The target is a hydrogenase maturation protease from Methylococcaceae.

Target sequence: MPAGRHIICFGNALHGDDGFGPYVYERLREHAWPDDVRLFNAAVAGLDALPWLEDCRVAILVDALAGGGRPGTVRLFRPEQIDSPQADLSGHAAGVPYLLRAAAALHGTAPEILVVGAEVEAVTPFAPGLTPALRRAAERVARLIRRRLIGVGP

Starting minibinder: SANEAILAVLKRHGEPAMRAFEEILEDFEREKEAAIRAVGDDPRNPDRISPEDRLASMREAKRELRALLQ

This is the structural model for those sequences.
């Protein structure tokens, strides 16, 4: 029986707003968590994150969105919504959509998956640091995950 | 290795999982080959892992899956 809840953050911290996931990871790491919650900085791992979807009952995937919406807009997706144009979650080699297809192949043991993302403003190669809009979105996402999705108190 | 960890997961879930993953790897190969061609193999690619190296690693995983499925 899957026991844990995993929070897996994707992105490239070297490239502007594509560092959204790693930034959220660092914010989440500042807090104590129940024993069944594990945090992962997957960076650009993509499909390599598949083992982290085994042996958990809930997986929250965090990534930047390149859907063309207003920068900093936070969106939540279930796996079946990922093929939409608004759910372009990856400028990375492997992409979260391929990871989600792989998770579906795990038959009955796949976790309940939720994707939390924010629309980027600027993904600039080798320019570390989030835009102000994405820094604010990252703080909102970290609070959302902690208080609403996992449900730990202050 | 990352490929070993992925293959171990797939083996635990049986042949249908391995076949589904093979299809995913084939789609991944096609998409990444097209993306590399479109960019013109820019050496300033922002990925931490070279797209070419990632593609080669996934091709190796695909070969190993096919051997297991025979």
């Amino acid at each position: 029986m899957p026991a844990g809840r995993h929070i897996i953050c994707f992105g490239n911290a070297l490239h502007g707003d594509d560092g959204f996931g790693p930034y959220v990871y660092e914010r989440l790491r500042e807090h104590a968590w129940p024993d069944d919650v594990r945090l992962f900085n997957a960076a650009v791992a993509g499909l390599d994150a598949l083992p982290w979807l085994e042996d958990c009952r809930v997986a929250i995937l965090v990534d930047a969105l390149a859907g063309g919406g207003r920068p900093g807009t936070v969106r939540l997706f279930r796996p079946e919504q990922i093929d939409s144009p608004q759910a372009d979650l990856s400028g990375h080699a492997a992409g979260v959509p391929y990871l989600l297809r792989a998770a579906a192949a795990l038959h009955g043991t796949a976790p309940e998956i939720l994707v939390v993302g924010a629309e980027v403003e600027a993904v600039t190669p080798f320019a570390p640091g989030l835009t102000p809009a994405l820094r604010r979105a990252a703080e909102r996402v970290a609070r959302l995950i902690r208080r609403r999705l996992i449900g730990v108190g202050p | 290795s990352a490929n070993e960890a992925i293959l171990a997961v797939l083996k635990r879930h049986g042949e249908p999982a391995m076949r589904a993953f093979e299809e995913i790897l084939e789609d991944f190969e096609r998409e990444k080959e097209a993306a590399i061609r479109a960019v013109g193999d820019d050496p300033r690619n922002p990925d931490r892992i070279s797209p070419e190296d990632r593609l080669a690693s996934m091709r190796e995983a695909k070969r190993e899956l096919r051997a297991l499925l025979q």

Every structure and outcome here is a computational prediction, and none has been confirmed by experiment.

## Trial 1: A2V and R48G

Binder A2, in helix 1, rested against target D48, while R48, in helix 3, lay against target V44. After A2V and R48G, the binder was predicted to hold on about as tightly as the starting design, which remained the reference, the best design so far.

V2 kept the D48 contact, and G48 had no steady partner. Binder I6 picked up target P51, while K32 lost a hydrogen bond to the backbone of target A93. The arginine seemed dispensable, though the paired swaps could have offset each other.

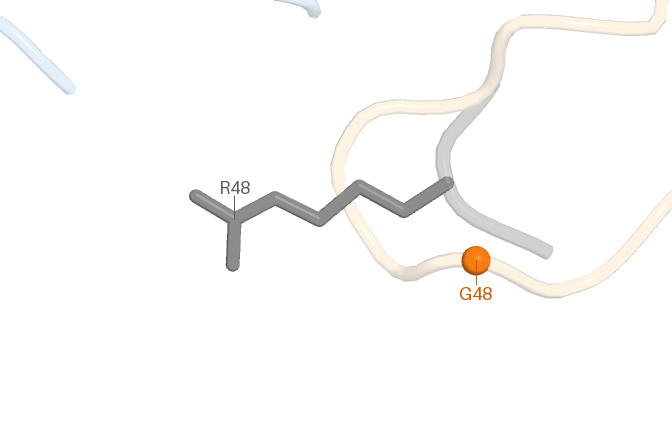
R48G, with the old binder laid onto the new pose and no target residue close enough to draw; close-ups show old side chains in gray, new ones in orange and target residues in blue. Here and below, any dashes link polar atoms that lie close in one sampled model; the text follows the consensus of the predictions, so the two can differ.

## Trial 2: E23W

Binder E23, in helix 2, only grazed target R101. With E23W, predicted affinity fell below that of the reference. The tryptophan could not be placed with confidence, so the contacts offered no explanation.

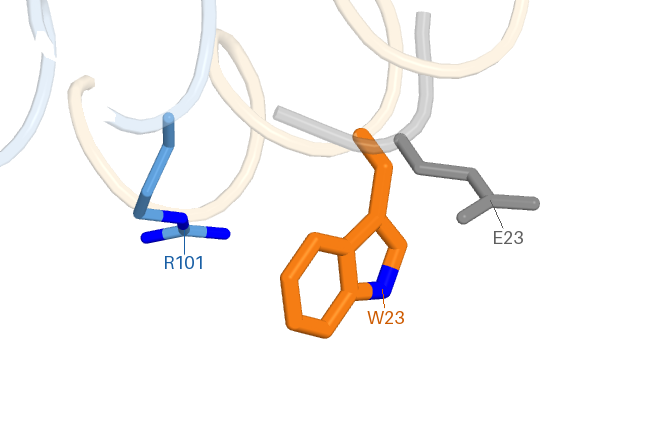
E23W beside target R101.

## Trial 3: S50M

Binder S50, in helix 3, had no lasting contact with the target. Modelled binding after S50M was stronger, and this variant became the reference.

M50 reached target V44, probably helping by covering a nonpolar patch that a short, polar serine could not. Elsewhere, binder I6 met target P51 and V9 met target L50, while K32 lost its hydrogen bond to the backbone of target A93.

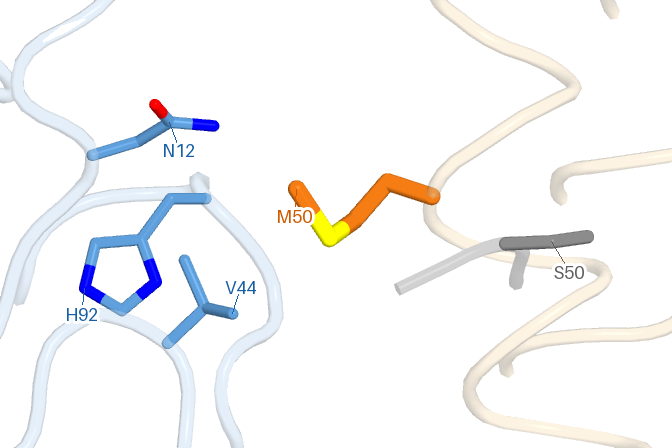
S50M with target N12, V44 and H92.

## Trial 4: R54I

Binder R54, in helix 3, formed a salt bridge with target D48 and a hydrogen bond to the backbone of target V44. With R54I, the complex was expected to form as readily as before, so the reference stood.

I54 leaned on target A93, as did binder F28, and H13 gained a hydrogen bond to the backbone of target L106. The new contacts may have roughly repaid the loss of the arginine's.

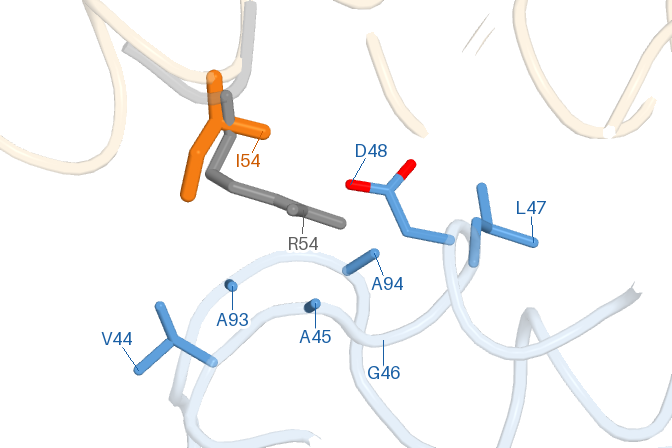
R54I among target V44, A45, D48 and A93.

## Trial 5: R54L and M58K

This trial changed binder R54, with its links to target V44 and D48, together with M58, a helix 3 neighbor that touched target L47. The R54L and M58K variant was predicted to perform better than the reference, and replaced it.

L54 settled against target A45, and K58 took over the salt bridge to D48. The pair plausibly added a nonpolar contact while still giving that acid a positive partner, but neither swap was tested alone.

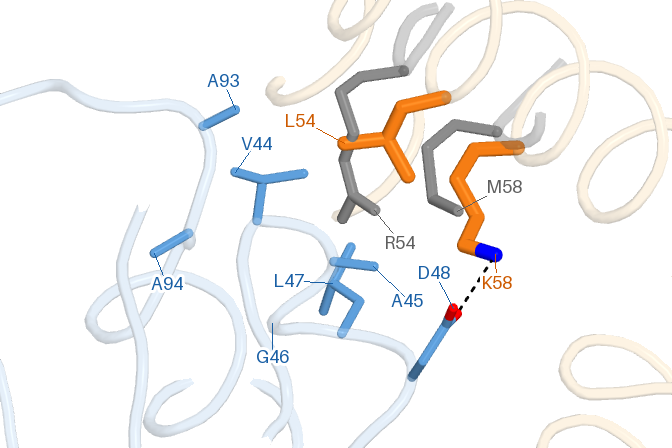
R54L and M58K near target V44, A45, L47 and D48.

## Trial 6: D27F

Binder D27, in helix 2, made a salt bridge with target R101 and a backbone hydrogen bond to target Y98. After D27F, the modelled binder held on far more loosely than the reference.

The ring lay against both residues but could not pair with the arginine's charge, a likely cause of the drop. Binder I24 also lost touch with Y98, and L54 with target A45.

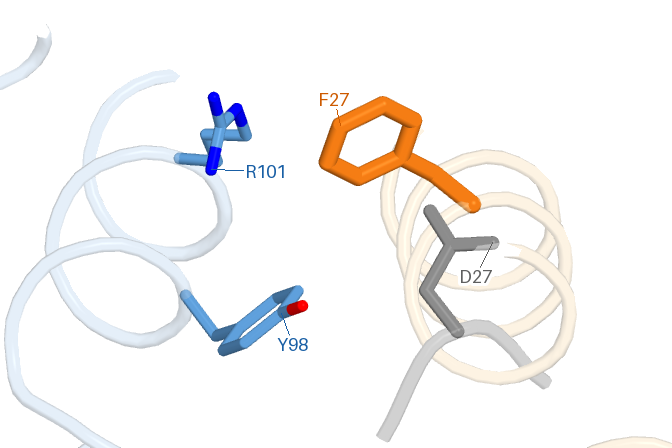
D27F with target Y98 and R101.

## Trial 7: D27W and K58S

In the reference, binder D27 paired with target R101, and binder K58 with target D48. With D27W and K58S, computed affinity was sharply lowered.

W27 spread across target P85, P97, Y98 and R101, while S58 found no steady partner. Both salt bridges vanished, along with binder E31's hydrogen bond to Y98 and the contacts of P46 with target H15 and L54 with target A45. Bulk was apparently a poor substitute for charge pairing, although the loss could not be divided between the swaps.

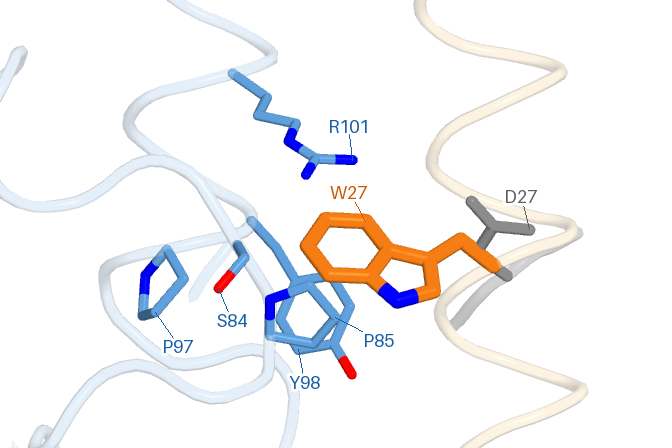
D27W with target S84, P85, P97, Y98 and R101.

## Trial 8: A5W and I24V

Binder A5, in helix 1, touched target P51, and I24, in helix 2, nestled among target Y98, R101 and A102. Predicted binding after A5W and I24V was weaker.

Both positions kept their partners, and V24 added target L47. Binder A17 gained target A105, while L54 lost target A45. The contacts did not clearly explain the decline or single out either swap.

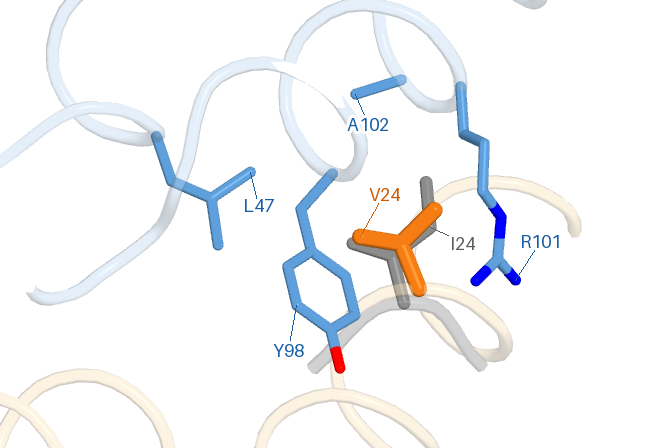
I24V among target L47, Y98, R101 and A102.

## Trial 9: E31D

Binder E31, in helix 2, lay against target Y98 and hydrogen-bonded to it. With E31D, the complex was predicted to form just as readily, leaving the reference unchanged.

The shorter acid preserved both interactions, though binder D27 lost its backbone hydrogen bond to Y98. Either carboxylate seemed able to reach the tyrosine.

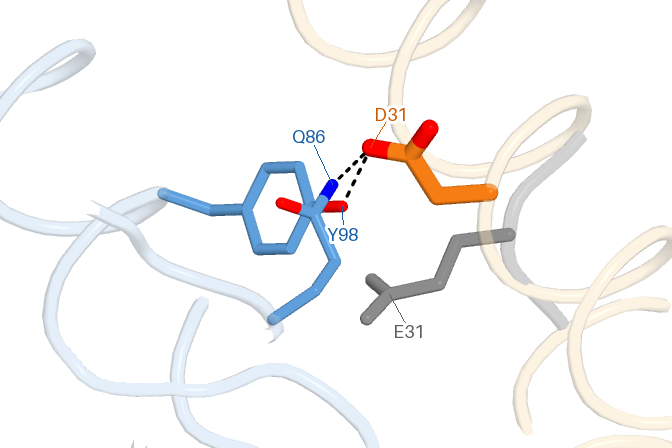
E31D with target Q86 and Y98.

## Trial 10: P46W

Binder P46, in helix 3, sat against target H15 and P125. The P46W variant performed on par with the reference in the predictions and was not kept. W46 made no stable target contact, suggesting that the proline's contacts had contributed little.

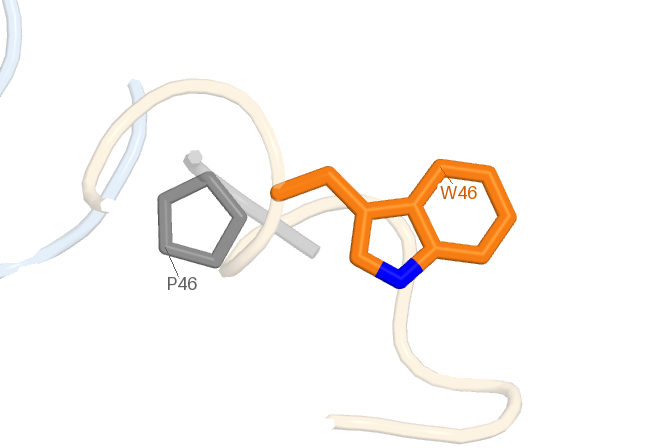
P46W, with the old binder laid onto the new pose and no target residue near enough to draw.

## Trial 11: P51L

The binder's own P51, in helix 3, had no consistent partner on the target. After P51L, the binder was predicted to hold on more tightly, and it became the reference.

L51 had no steady partner either. However, binder D47 now touched target F126, while P46 left target H15 and P125. Proline restricts the backbone, so replacing it may have let this stretch settle differently against the target.

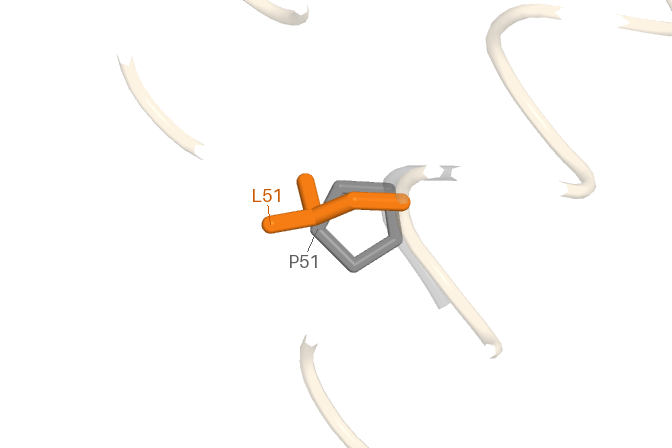
P51L on the binder, with no target residue close enough to show.

## Trial 12: E31D with L51 present

In the updated reference, binder E31 still touched and hydrogen-bonded to target Y98. E31D neither raised nor lowered the computed affinity, and E31 stayed.

D31 again kept both interactions, and binder K32 regained a hydrogen bond to the backbone of target A93. Once more, the acid's length seemed to matter little.

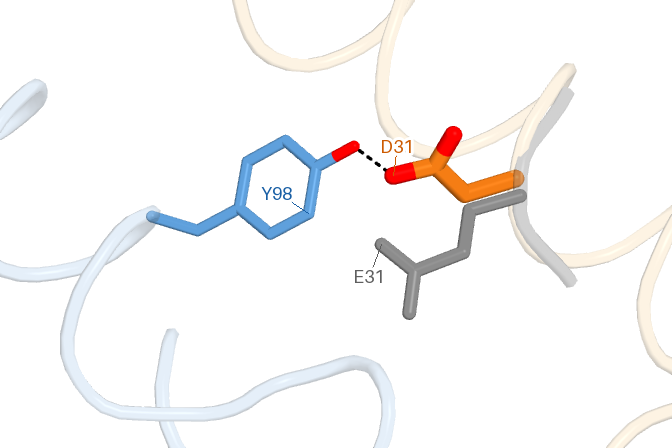
E31D beside target Y98.

## Trial 13: I6N and P16N

Binder I6, in helix 1, rested on target L50 and P51, while P16, in helix 2, just brushed target H107. Binding after I6N and P16N was expected to be weaker.

N6 hydrogen-bonded to the backbone of target L47, and N16 had no steady partner. Among other shifts, binder L10 gained target L50 as F21 lost it, A5 left target P51, and D47 lost a hydrogen bond to target H15. A polar amide probably suited this greasy patch poorly, but P16N may have contributed too.

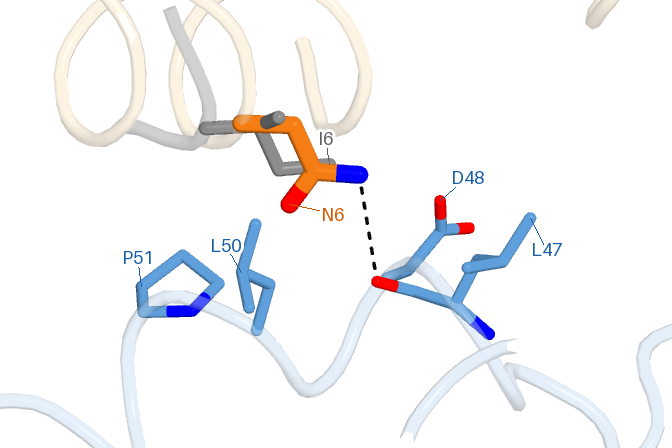
I6N with target L47, D48, L50 and P51.

## Trial 14: E31M

This swap returned to binder E31, the hydrogen-bond partner of target Y98. With E31M, the complex was predicted to form less readily.

Methionine only skimmed the tyrosine, and the hydrogen bond was gone, although binder H13 gained one to the backbone of target L106. Since aspartate had been tolerated, this position appeared to need a good hydrogen-bond acceptor.

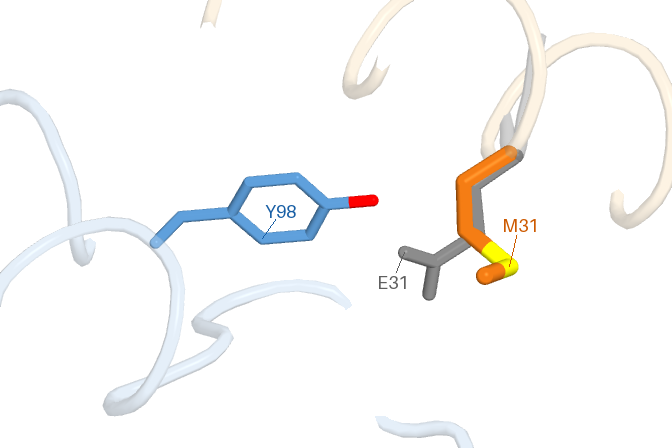
E31M beside target Y98.

## Trial 15: I6M

Binder I6, which lay against target L50 and P51, was now changed alone. The I6M variant was predicted to perform worse than the reference.

M6 kept target L50 but traded P51 for L47. Binder L10 also reached L50, and H13 lost its hydrogen bond to target E54. Being nonpolar was apparently not enough, and isoleucine's branched shape may have fitted better than a flexible chain.

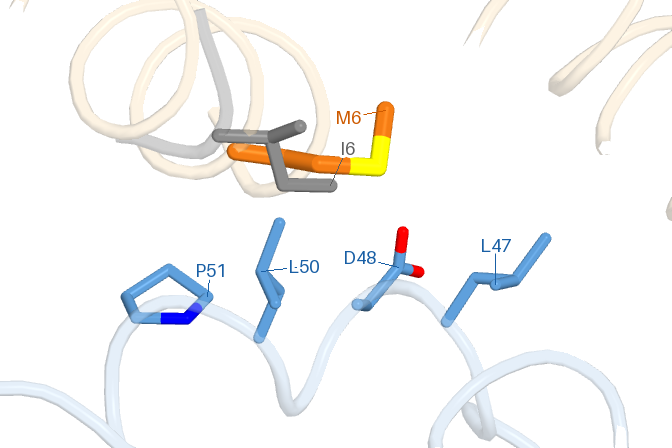
I6M with target L47, D48, L50 and P51.

## Trial 16: F21Y

Binder F21, in helix 2, sat among target L47, L50 and A102. After F21Y, the modelled binder held on more loosely than the reference.

Y21 kept only A102. Binder I24 picked up target L47, and V9 lost target L50. The added hydroxyl was probably hard to accommodate in such nonpolar surroundings.

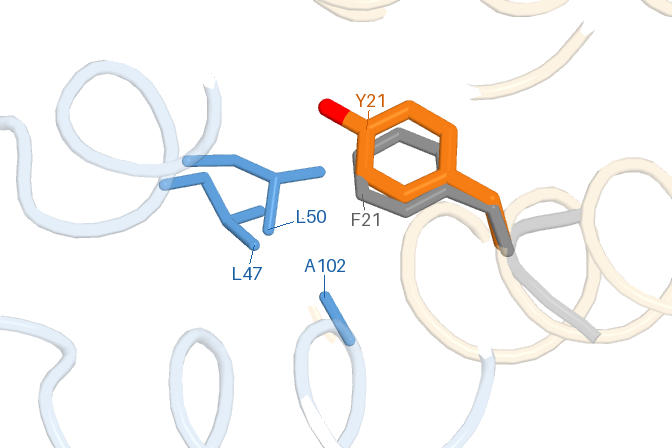
F21Y among target L47, L50 and A102.

## Trial 17: F21D

F21D put a small acid in place of the same binder ring that touched target L47, L50 and A102. Relative to the reference, predicted affinity was greatly lowered.

No reliable pose emerged, so new contacts could not be read. Losing the ring and bringing a charge to a hydrophobic patch was the likely cost, consistent with the milder penalty for tyrosine.

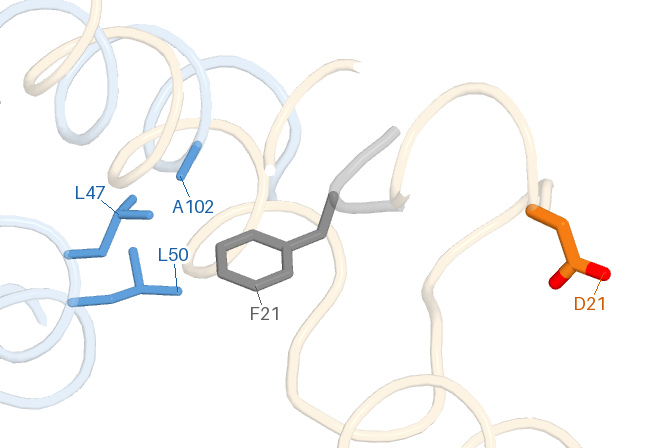
F21D laid onto the earlier design's pose, with target L47, L50 and A102.

## What this target wants from a binder

The best design came from trial 11 and carried S50M, P51L, R54L and M58K, all in helix 3. It was predicted to bind far better than the start, with a confidently modelled interface.

Final sequence: SANEAILAVLKRHGEPAMRAFEEILEDFEREKEAAIRAVGDDPRNPDRIMLEDLLASKREAKRELRALLQ

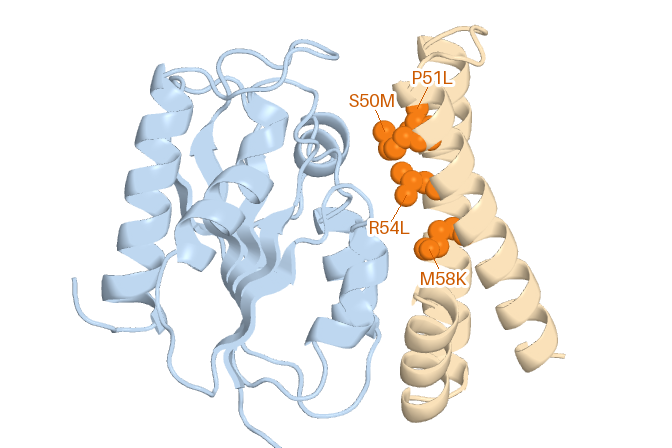
The final complex, with the target in pale blue, the binder in pale orange and side chains that differ from the start as orange spheres.

The predictions favored a closely fitted nonpolar center, with binder F21 against target L47, L50 and A102, and a branched I6 against target L50 and P51. Around it, they favored matched polar partners: an acid at binder position 27 for target R101, and either glutamate or aspartate at 31 for target Y98.

In helix 3, they preferred methionine at 50 to reach target V44, leucine over proline at 51, and the combination of L54 against target A45 with a positive K58 beside target D48. Binder positions 2, 46 and 48 tolerated the swaps tried.

The changes to avoid, by these predictions, were polarity at binder position 21, departures from isoleucine at 6, nonpolar replacements for the acids at 27 and 31, and tryptophan at 23. Matching the target's local shape and charge seemed to count for more than simply touching more of it.